# Antibody Fv substitutions against an Emiliania huxleyi KH domain

A methionine at the end of a helix, just ahead of a glycine-rich loop, marked the site on this K Homology domain-containing protein from Emiliania huxleyi. All structures and outcomes here came from computational prediction, and real binding may differ.

Target sequence: PRVLKLLFPHNSCGVVMGRGGEFIRQLITATGASVRISQPSEMIVATQERVVTISGNVAAVDAAQDAIFQRM

Starting Fv: VH: QVQLVQSGAEVKKPGASVKLSCKASGYTFTGYAIHWVRQAPGQSLEWLGWIRVADGDTQYSQKFQDRVTITRDTSARTSYMELSSLRSGDTAVYFCARSEDGYPPYKLDYWGKGTLVTVSS VL: DIQMTQSPDSLAVSLGERATINCKSSQSLYFSSDGKNYLAWYQQKPGQPPKVLIYWASTRFSGVPDRFSASGSGTDFTLTISSLQAADVAVYYCHQGYSSPQTFGQGTKVEIK

Numbering is sequential along each chain. Binder residues carry VH or VL, and all others belong to the target. At the start, CDR-H2 lay against M17 and the G18–G21 loop, CDR-H3 reached from M17 and I24 to Q39–S41 and R50, and CDR-L1 met the S34–R36 strand.

1. VH T58Q, G102Y and Y103V were applied to the starting design. VH T58 had a backbone hydrogen bond with G20, and VH G102 used its backbone to bond to Q39. VH Y103 lay against M17, I24, I28 and I37, pairing backbones with I37. The combination was predicted to weaken binding. No reliable complex emerged, so the loss could not be traced to one substitution.

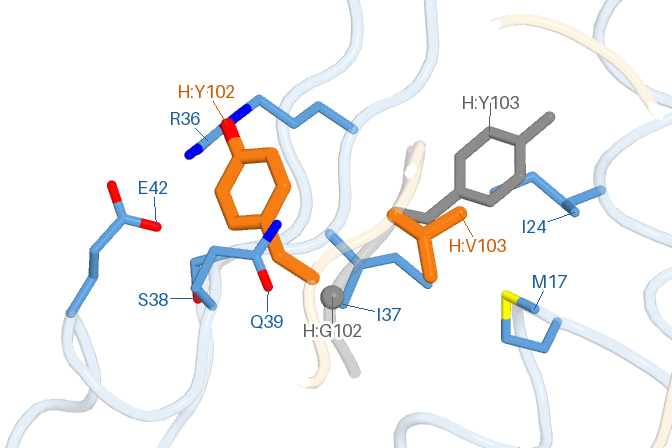
VH Y103V and G102Y laid onto the earlier pose near M17, I24, I37 and Q39, with old side chains gray, new ones orange and target residues blue. Each close-up shows one of several predicted models, with close polar atoms joined by dashes; a bond that most other predictions lack is treated as absent in the text.

2. VH P104Y alone replaced a CDR-H3 proline whose backbone hydrogen-bonded to Q39. The calculation disfavored it and could not place the Fv with confidence. Proline restricts the backbone, so tyrosine may have loosened the loop or been too bulky.

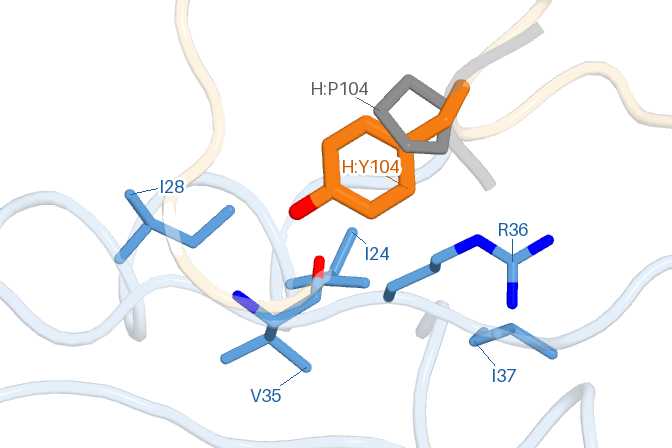
VH P104Y laid onto the earlier pose near I24, I28 and the V35–I37 stretch.

3. VH G102N and P104E changed both CDR-H3 residues with backbone bonds to Q39, while VL S100W enlarged a CDR-L3 serine that grazed R25. The result was a predicted loss, with no dependable binding geometry. Removing both glycine and proline may have altered the loop's turn, though the tryptophan could also have contributed.

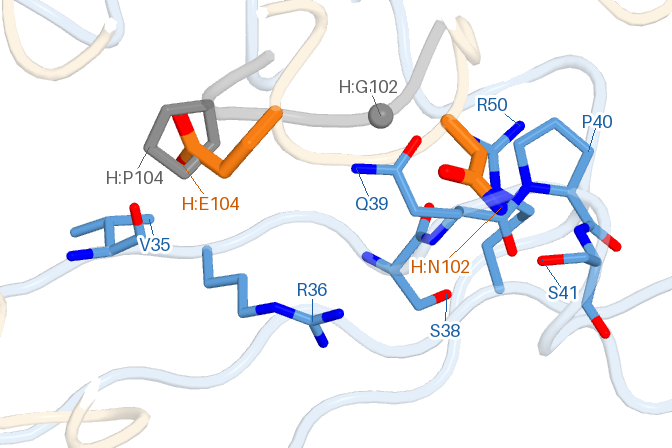
VH G102N and P104E laid onto the earlier pose near R36, Q39 and R50.

4. VH A54L, T58D and Y103V came next. VH A54 in CDR-H2 had no consistent contact, VH T58 bonded to G20, and VH Y103 covered the hydrophobic patch around M17 and I24. Predicted affinity increased, making this the running best. In a shifted pose, VH L54 rested against H10 and N11, VH D58 formed a salt bridge and a backbone hydrogen bond with R19, and VH V103 sat against G21. VH T30 gained a bond to H10 and VH R52 to G18, while VH P104 lost its bond to Q39. The added helix contact and charge pair may have offset the missing aromatic ring.

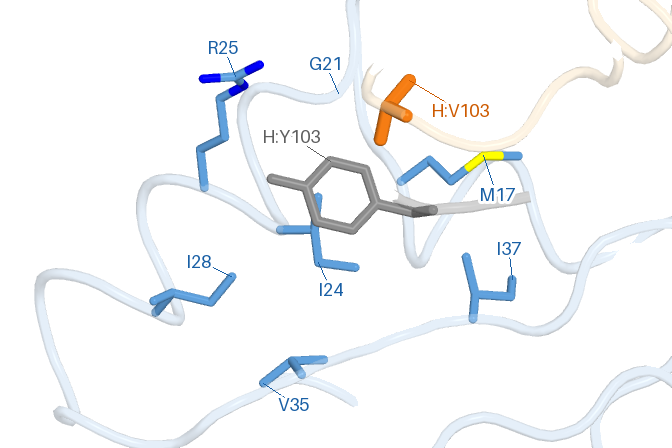
VH Y103V with M17, G21, I24, I28 and I37.

5. VH G31L, D58T and V103Y placed leucine in CDR-H1, where glycine had only brushed H10 and P40, and reversed the substitutions facing R19 and G21. This was a better predicted binder and became the running best. The Fv moved again, with VH L31 against P40, VH T58 bonded to G20, and VH Y103 back on M17, I24 and I37. Only the leucines at VH 31 and 54 now differed from the start, suggesting that together they supplied useful nonpolar contact.

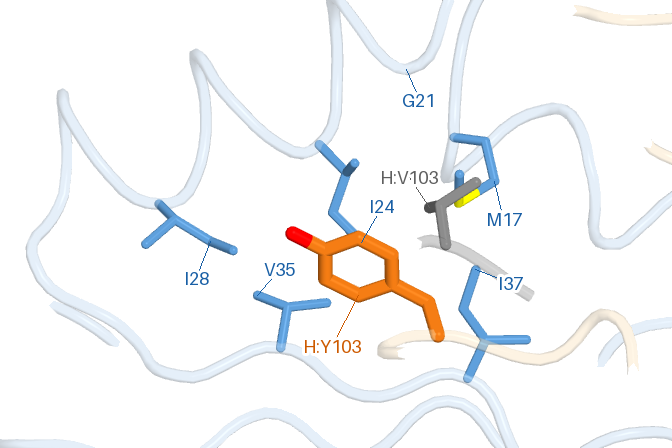
VH V103Y with M17, G21, I24 and I37.

6. VH Q59S shortened a CDR-H2 side chain that lay against G20. Predicted affinity was essentially unchanged, and the running best kept glutamine. Serine maintained the contact and hydrogen-bonded to the G20 backbone, so a small polar group seemed sufficient beside this loop.

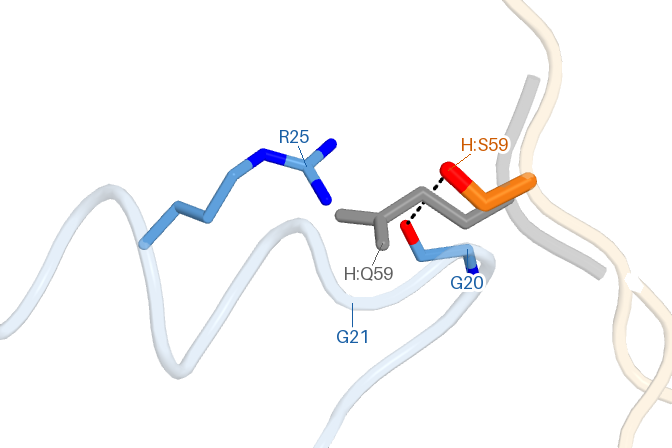
VH Q59S with G20, G21 and R25.

7. VH R52T, G102S and Y103F altered an arginine marginally touching G14, the glycine bonded to Q39, and the tyrosine on M17, I24 and I37. A large predicted loss followed, and the model found no convincing pose. Phenylalanine retained the ring, but its effect could not be separated from losing the arginine and the flexible glycine.

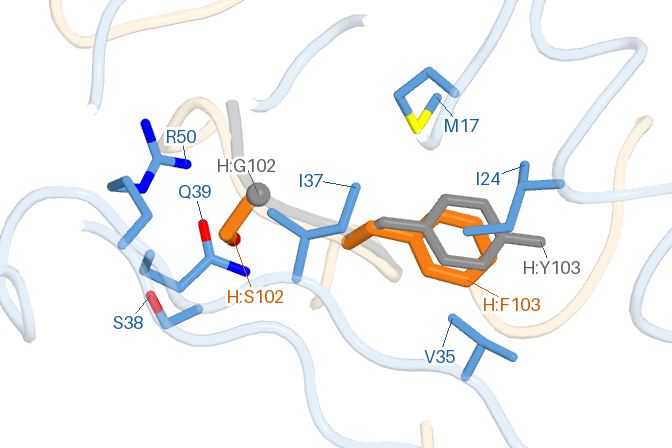
VH Y103F and G102S laid onto the earlier pose near M17, I24, I37 and Q39.

8. VH P104L tested another lone replacement of the proline bonded to Q39. It was predicted to weaken binding. The Fv settled differently, with the leucine only skimming G20 and R25. VH L31 gained H10 and M43, but VH D57 lost its bond to G20 and VH E100 its packing against Q39. Together with variant 2, this suggested that proline helped shape CDR-H3.

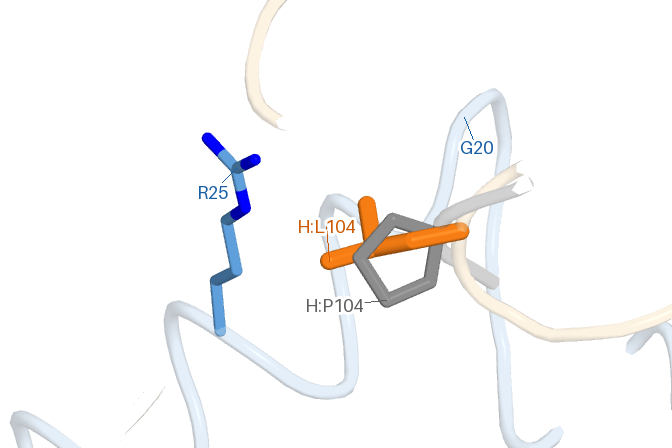
VH P104L near G20 and R25, with the old binder laid onto the new pose.

9. VL F31Y added a hydroxyl to the CDR-L1 ring lying against V35 and R36. The calculation favored it, and it became the running best. Tyrosine kept that packing and hydrogen-bonded to the V35 backbone. The gain probably came from satisfying an exposed polar group on the strand without giving up the aromatic contact.

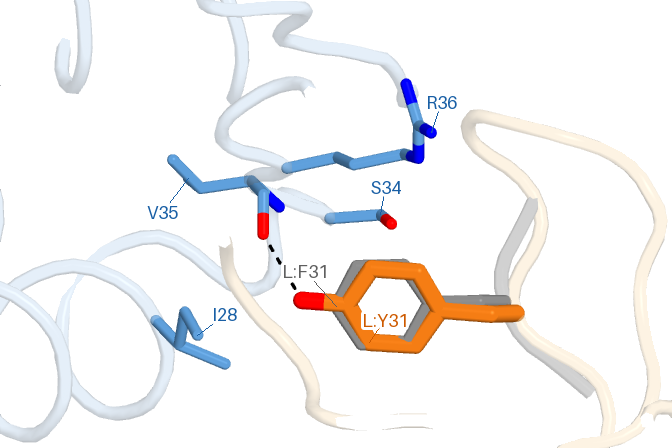
VL F31Y with I28, S34, V35 and R36.

10. VH L54V, E100D and Y106F trimmed three side chains. VH L54 touched H10, VH Y106 touched Q39, and VH E100 lay along Q39 and P40 while hydrogen-bonding to the backbone and side chain of S41. Predicted affinity decreased sharply, leaving no trustworthy complex. Aspartate kept the charge but may have been too short to reach S41, although it was not tested alone.

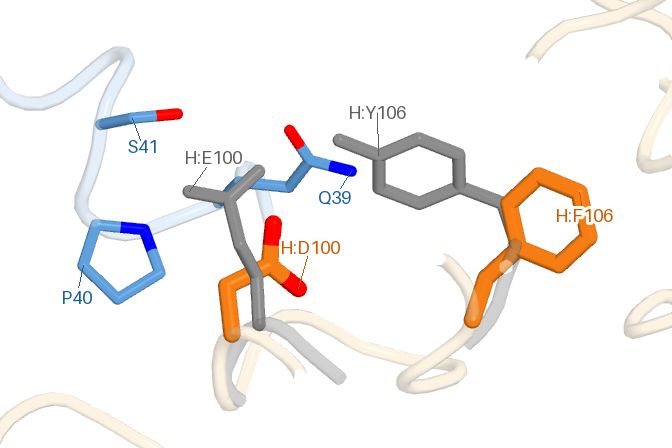
VH E100D and Y106F with Q39, P40 and S41.

11. VH R52S, D57E and D101S changed three charged residues. VH R52 sat near the like-charged R50, VH D57 touched R19 and bonded to the G20 backbone, and VH D101 formed a salt bridge with R50. The variant was a much poorer predicted binder. In the altered pose, VH S52 had no stable contact, VH E57 only grazed G18–G20, and VH S101 only grazed Q39, P40 and R50. Any relief of repulsion was apparently outweighed by losing the aspartates' interactions.

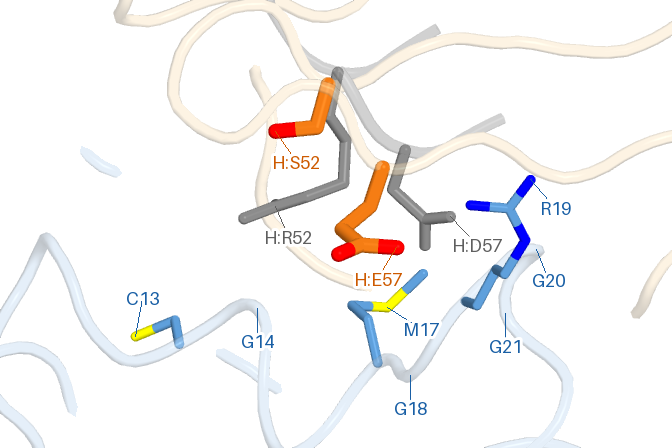
VH D57E and R52S with G14, M17 and the G18–G21 loop.

12. VH L54A cut back the leucine touching H10, alongside VL N37Y and P101L at positions without regular target contact. The outcome was a predicted loss. None of the new side chains engaged the target consistently. VL Y31 lost its bond to V35 and its contact with R36, despite gains elsewhere such as VL S100 bonding to R25. Removing the leucine plausibly mattered, but the VL substitutions may have acted indirectly.

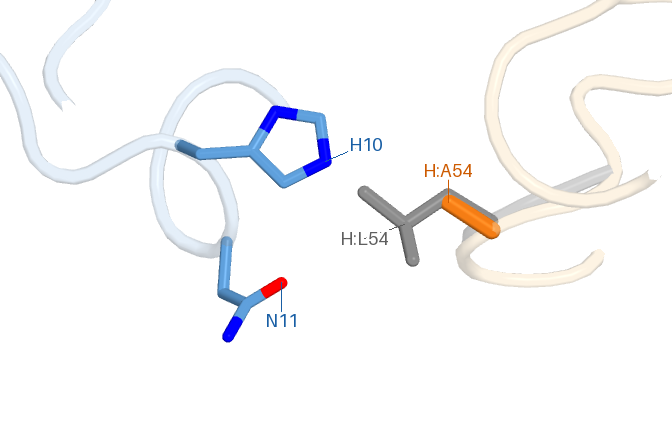
VH L54A with H10 and N11.

13. VH L31M, L54F and Y103K replaced the residues on P40, on H10 and on the M17 patch, respectively. This set was strongly disfavored by the calculation, and its placement was uncertain. Lysine may have brought an unpaired charge onto a hydrophobic surface, though the other substitutions could have shared responsibility.

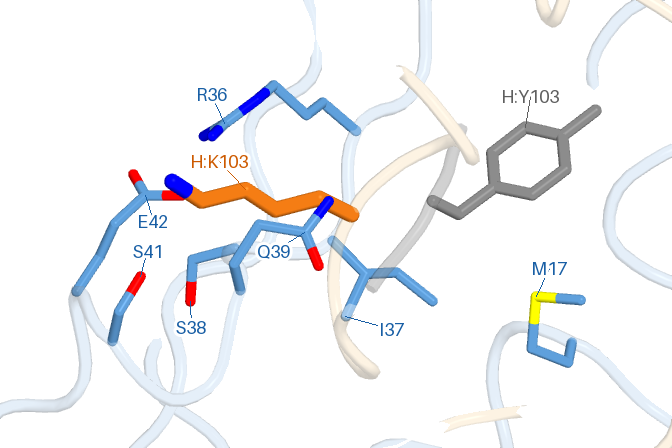
VH Y103K laid onto the earlier pose near M17, R36, I37 and Q39.

14. VH L54N, G102Q and Y103I changed the leucine on H10, the glycine bonded to Q39 and the tyrosine paired with I37. They were predicted to weaken binding greatly. With the Fv repositioned, VH N54 hydrogen-bonded to N11 and VH I103 met M17, G20 and G21. VH Q102 made only glancing contacts, and VH E100 lost its hold on Q39 and the S41 backbone. Since the similar valine had been tolerated at VH 103 in variant 4, losing the glycine was a plausible cause.

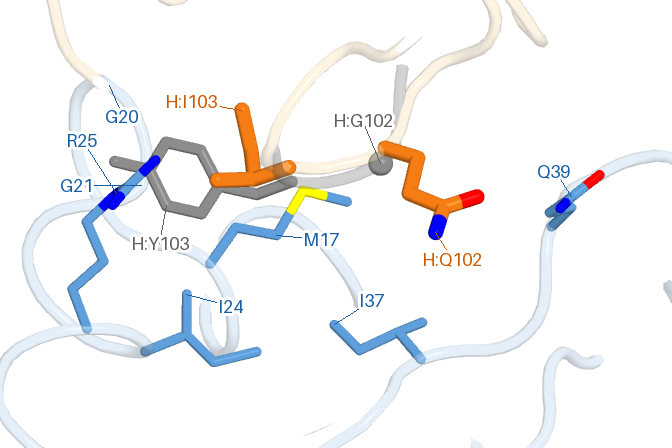
VH Y103I and G102Q near M17, G20, G21 and Q39, with the old binder laid onto the new pose.

15. VH D57M and D101W removed the aspartates facing R19 and G20 and pairing with R50, while VL S32H replaced a CDR-L1 serine bonded to S55. Predicted affinity decreased steeply, and no credible pose remained. Bulky, uncharged side chains were probably a poor match for this arginine-bearing surface.

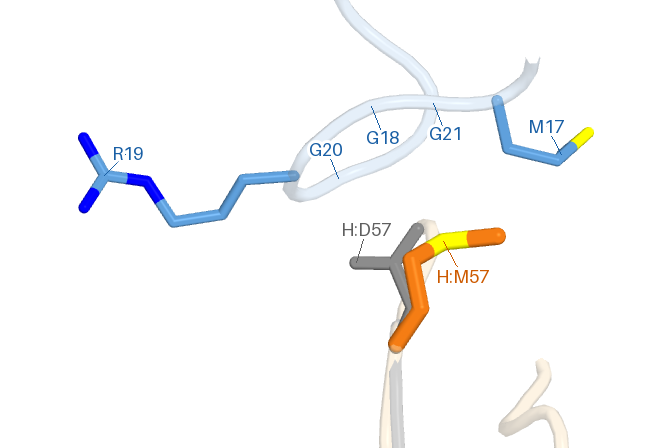
VH D57M laid onto the earlier pose near M17 and the G18–G21 loop.

16. VH E100S, P104A and Y106F altered three CDR-H3 residues that all contacted Q39, the glutamate also bonding to S41. The predicted loss was large, and the model could not settle on a complex. Shortening the glutamate and relaxing the proline's constraint may both have undermined this part of the interface.

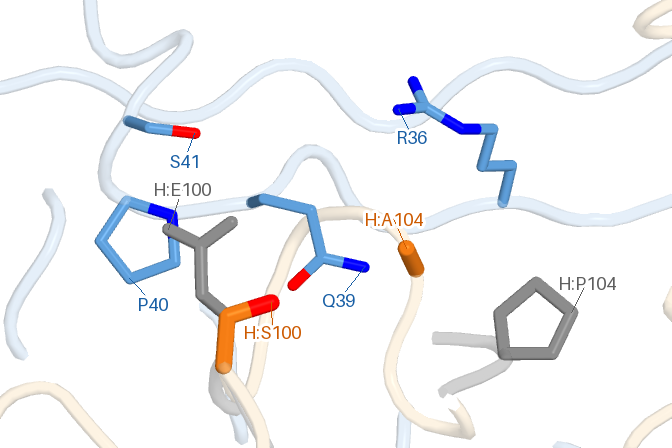
VH E100S and P104A laid onto the earlier pose near Q39, P40 and S41.

17. VH E100I, D101W and Y103V replaced the partners of S41, R50 and the M17 patch. This was a far poorer predicted binder, with no well-defined pose. Valine had appeared in an earlier gain, so suspicion fell on the loss of both carboxylates, whose polar interactions the hydrophobic replacements could not reproduce.

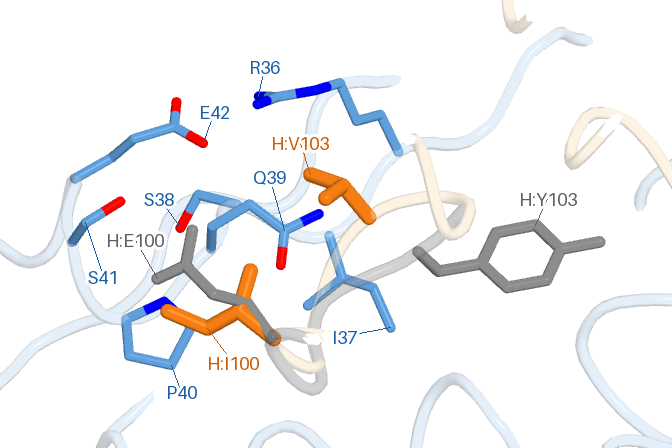
VH Y103V and E100I laid onto the earlier pose near I37, Q39, P40 and S41.

18. VH L31Y, Q59S and Y103V changed the leucine on P40, a glutamine now just brushing G20 and G21, and the tyrosine on M17, I24 and I37. The combination was predicted to strengthen binding and became the running best. The Fv shifted, and VH Y31 lay against H10, P40 and M43 while hydrogen-bonding to Q48. VH V103 met M17 and G21, and VH S59 only grazed G20. As in variant 4, VH T30 and R52 gained bonds to H10 and G18, while VH P104 lost its bond to Q39. The new tyrosine's broad contact may have driven the gain, but it was not isolated.

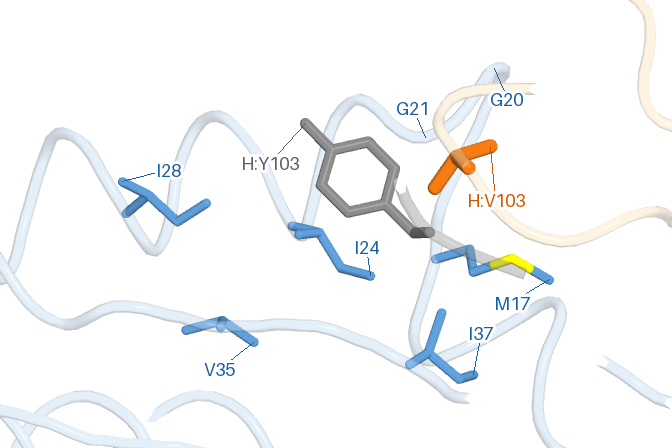
VH Y103V with M17, G20, G21, I24 and I37.

Variant 18 was the best overall, a far better predicted binder than the start, with a confidently modelled interface. It carried VH G31Y, A54L, Q59S and Y103V, plus VL F31Y.

Final Fv: VH: QVQLVQSGAEVKKPGASVKLSCKASGYTFTYYAIHWVRQAPGQSLEWLGWIRVLDGDTSYSQKFQDRVTITRDTSARTSYMELSSLRSGDTAVYFCARSEDGVPPYKLDYWGKGTLVTVSS VL: DIQMTQSPDSLAVSLGERATINCKSSQSLYYSSDGKNYLAWYQQKPGQPPKVLIYWASTRFSGVPDRFSASGSGTDFTLTISSLQAADVAVYYCHQGYSSPQTFGQGTKVEIK

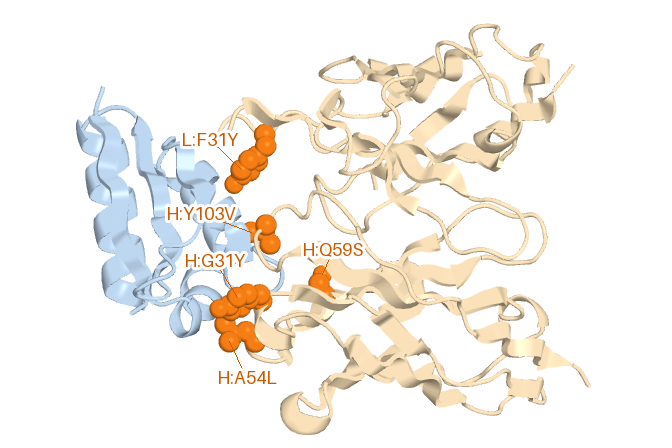
The final complex, with the target pale blue, the binder pale orange and side chains that differ from the start as orange spheres.

The predictions favored tyrosine at VH 31 to span H10, P40 and M43, and leucine at VH 54 against H10 and N11. At VL 31, tyrosine's hydroxyl reached the V35 backbone, the only gain shown by a lone substitution. VH 103 accommodated tyrosine or valine near M17 in different poses, and VH 59 accepted glutamine or serine.

They also favored keeping VH R52 by M17 and G18, VH D57 at R19 and G20, VH E100 at S41, VH D101 opposite R50, and VH G102, P104 and Y106 around Q39. Shortening, lengthening or neutralizing those acids, or replacing the glycine or proline, always accompanied predicted losses and appeared best avoided, although only the proline was tested alone.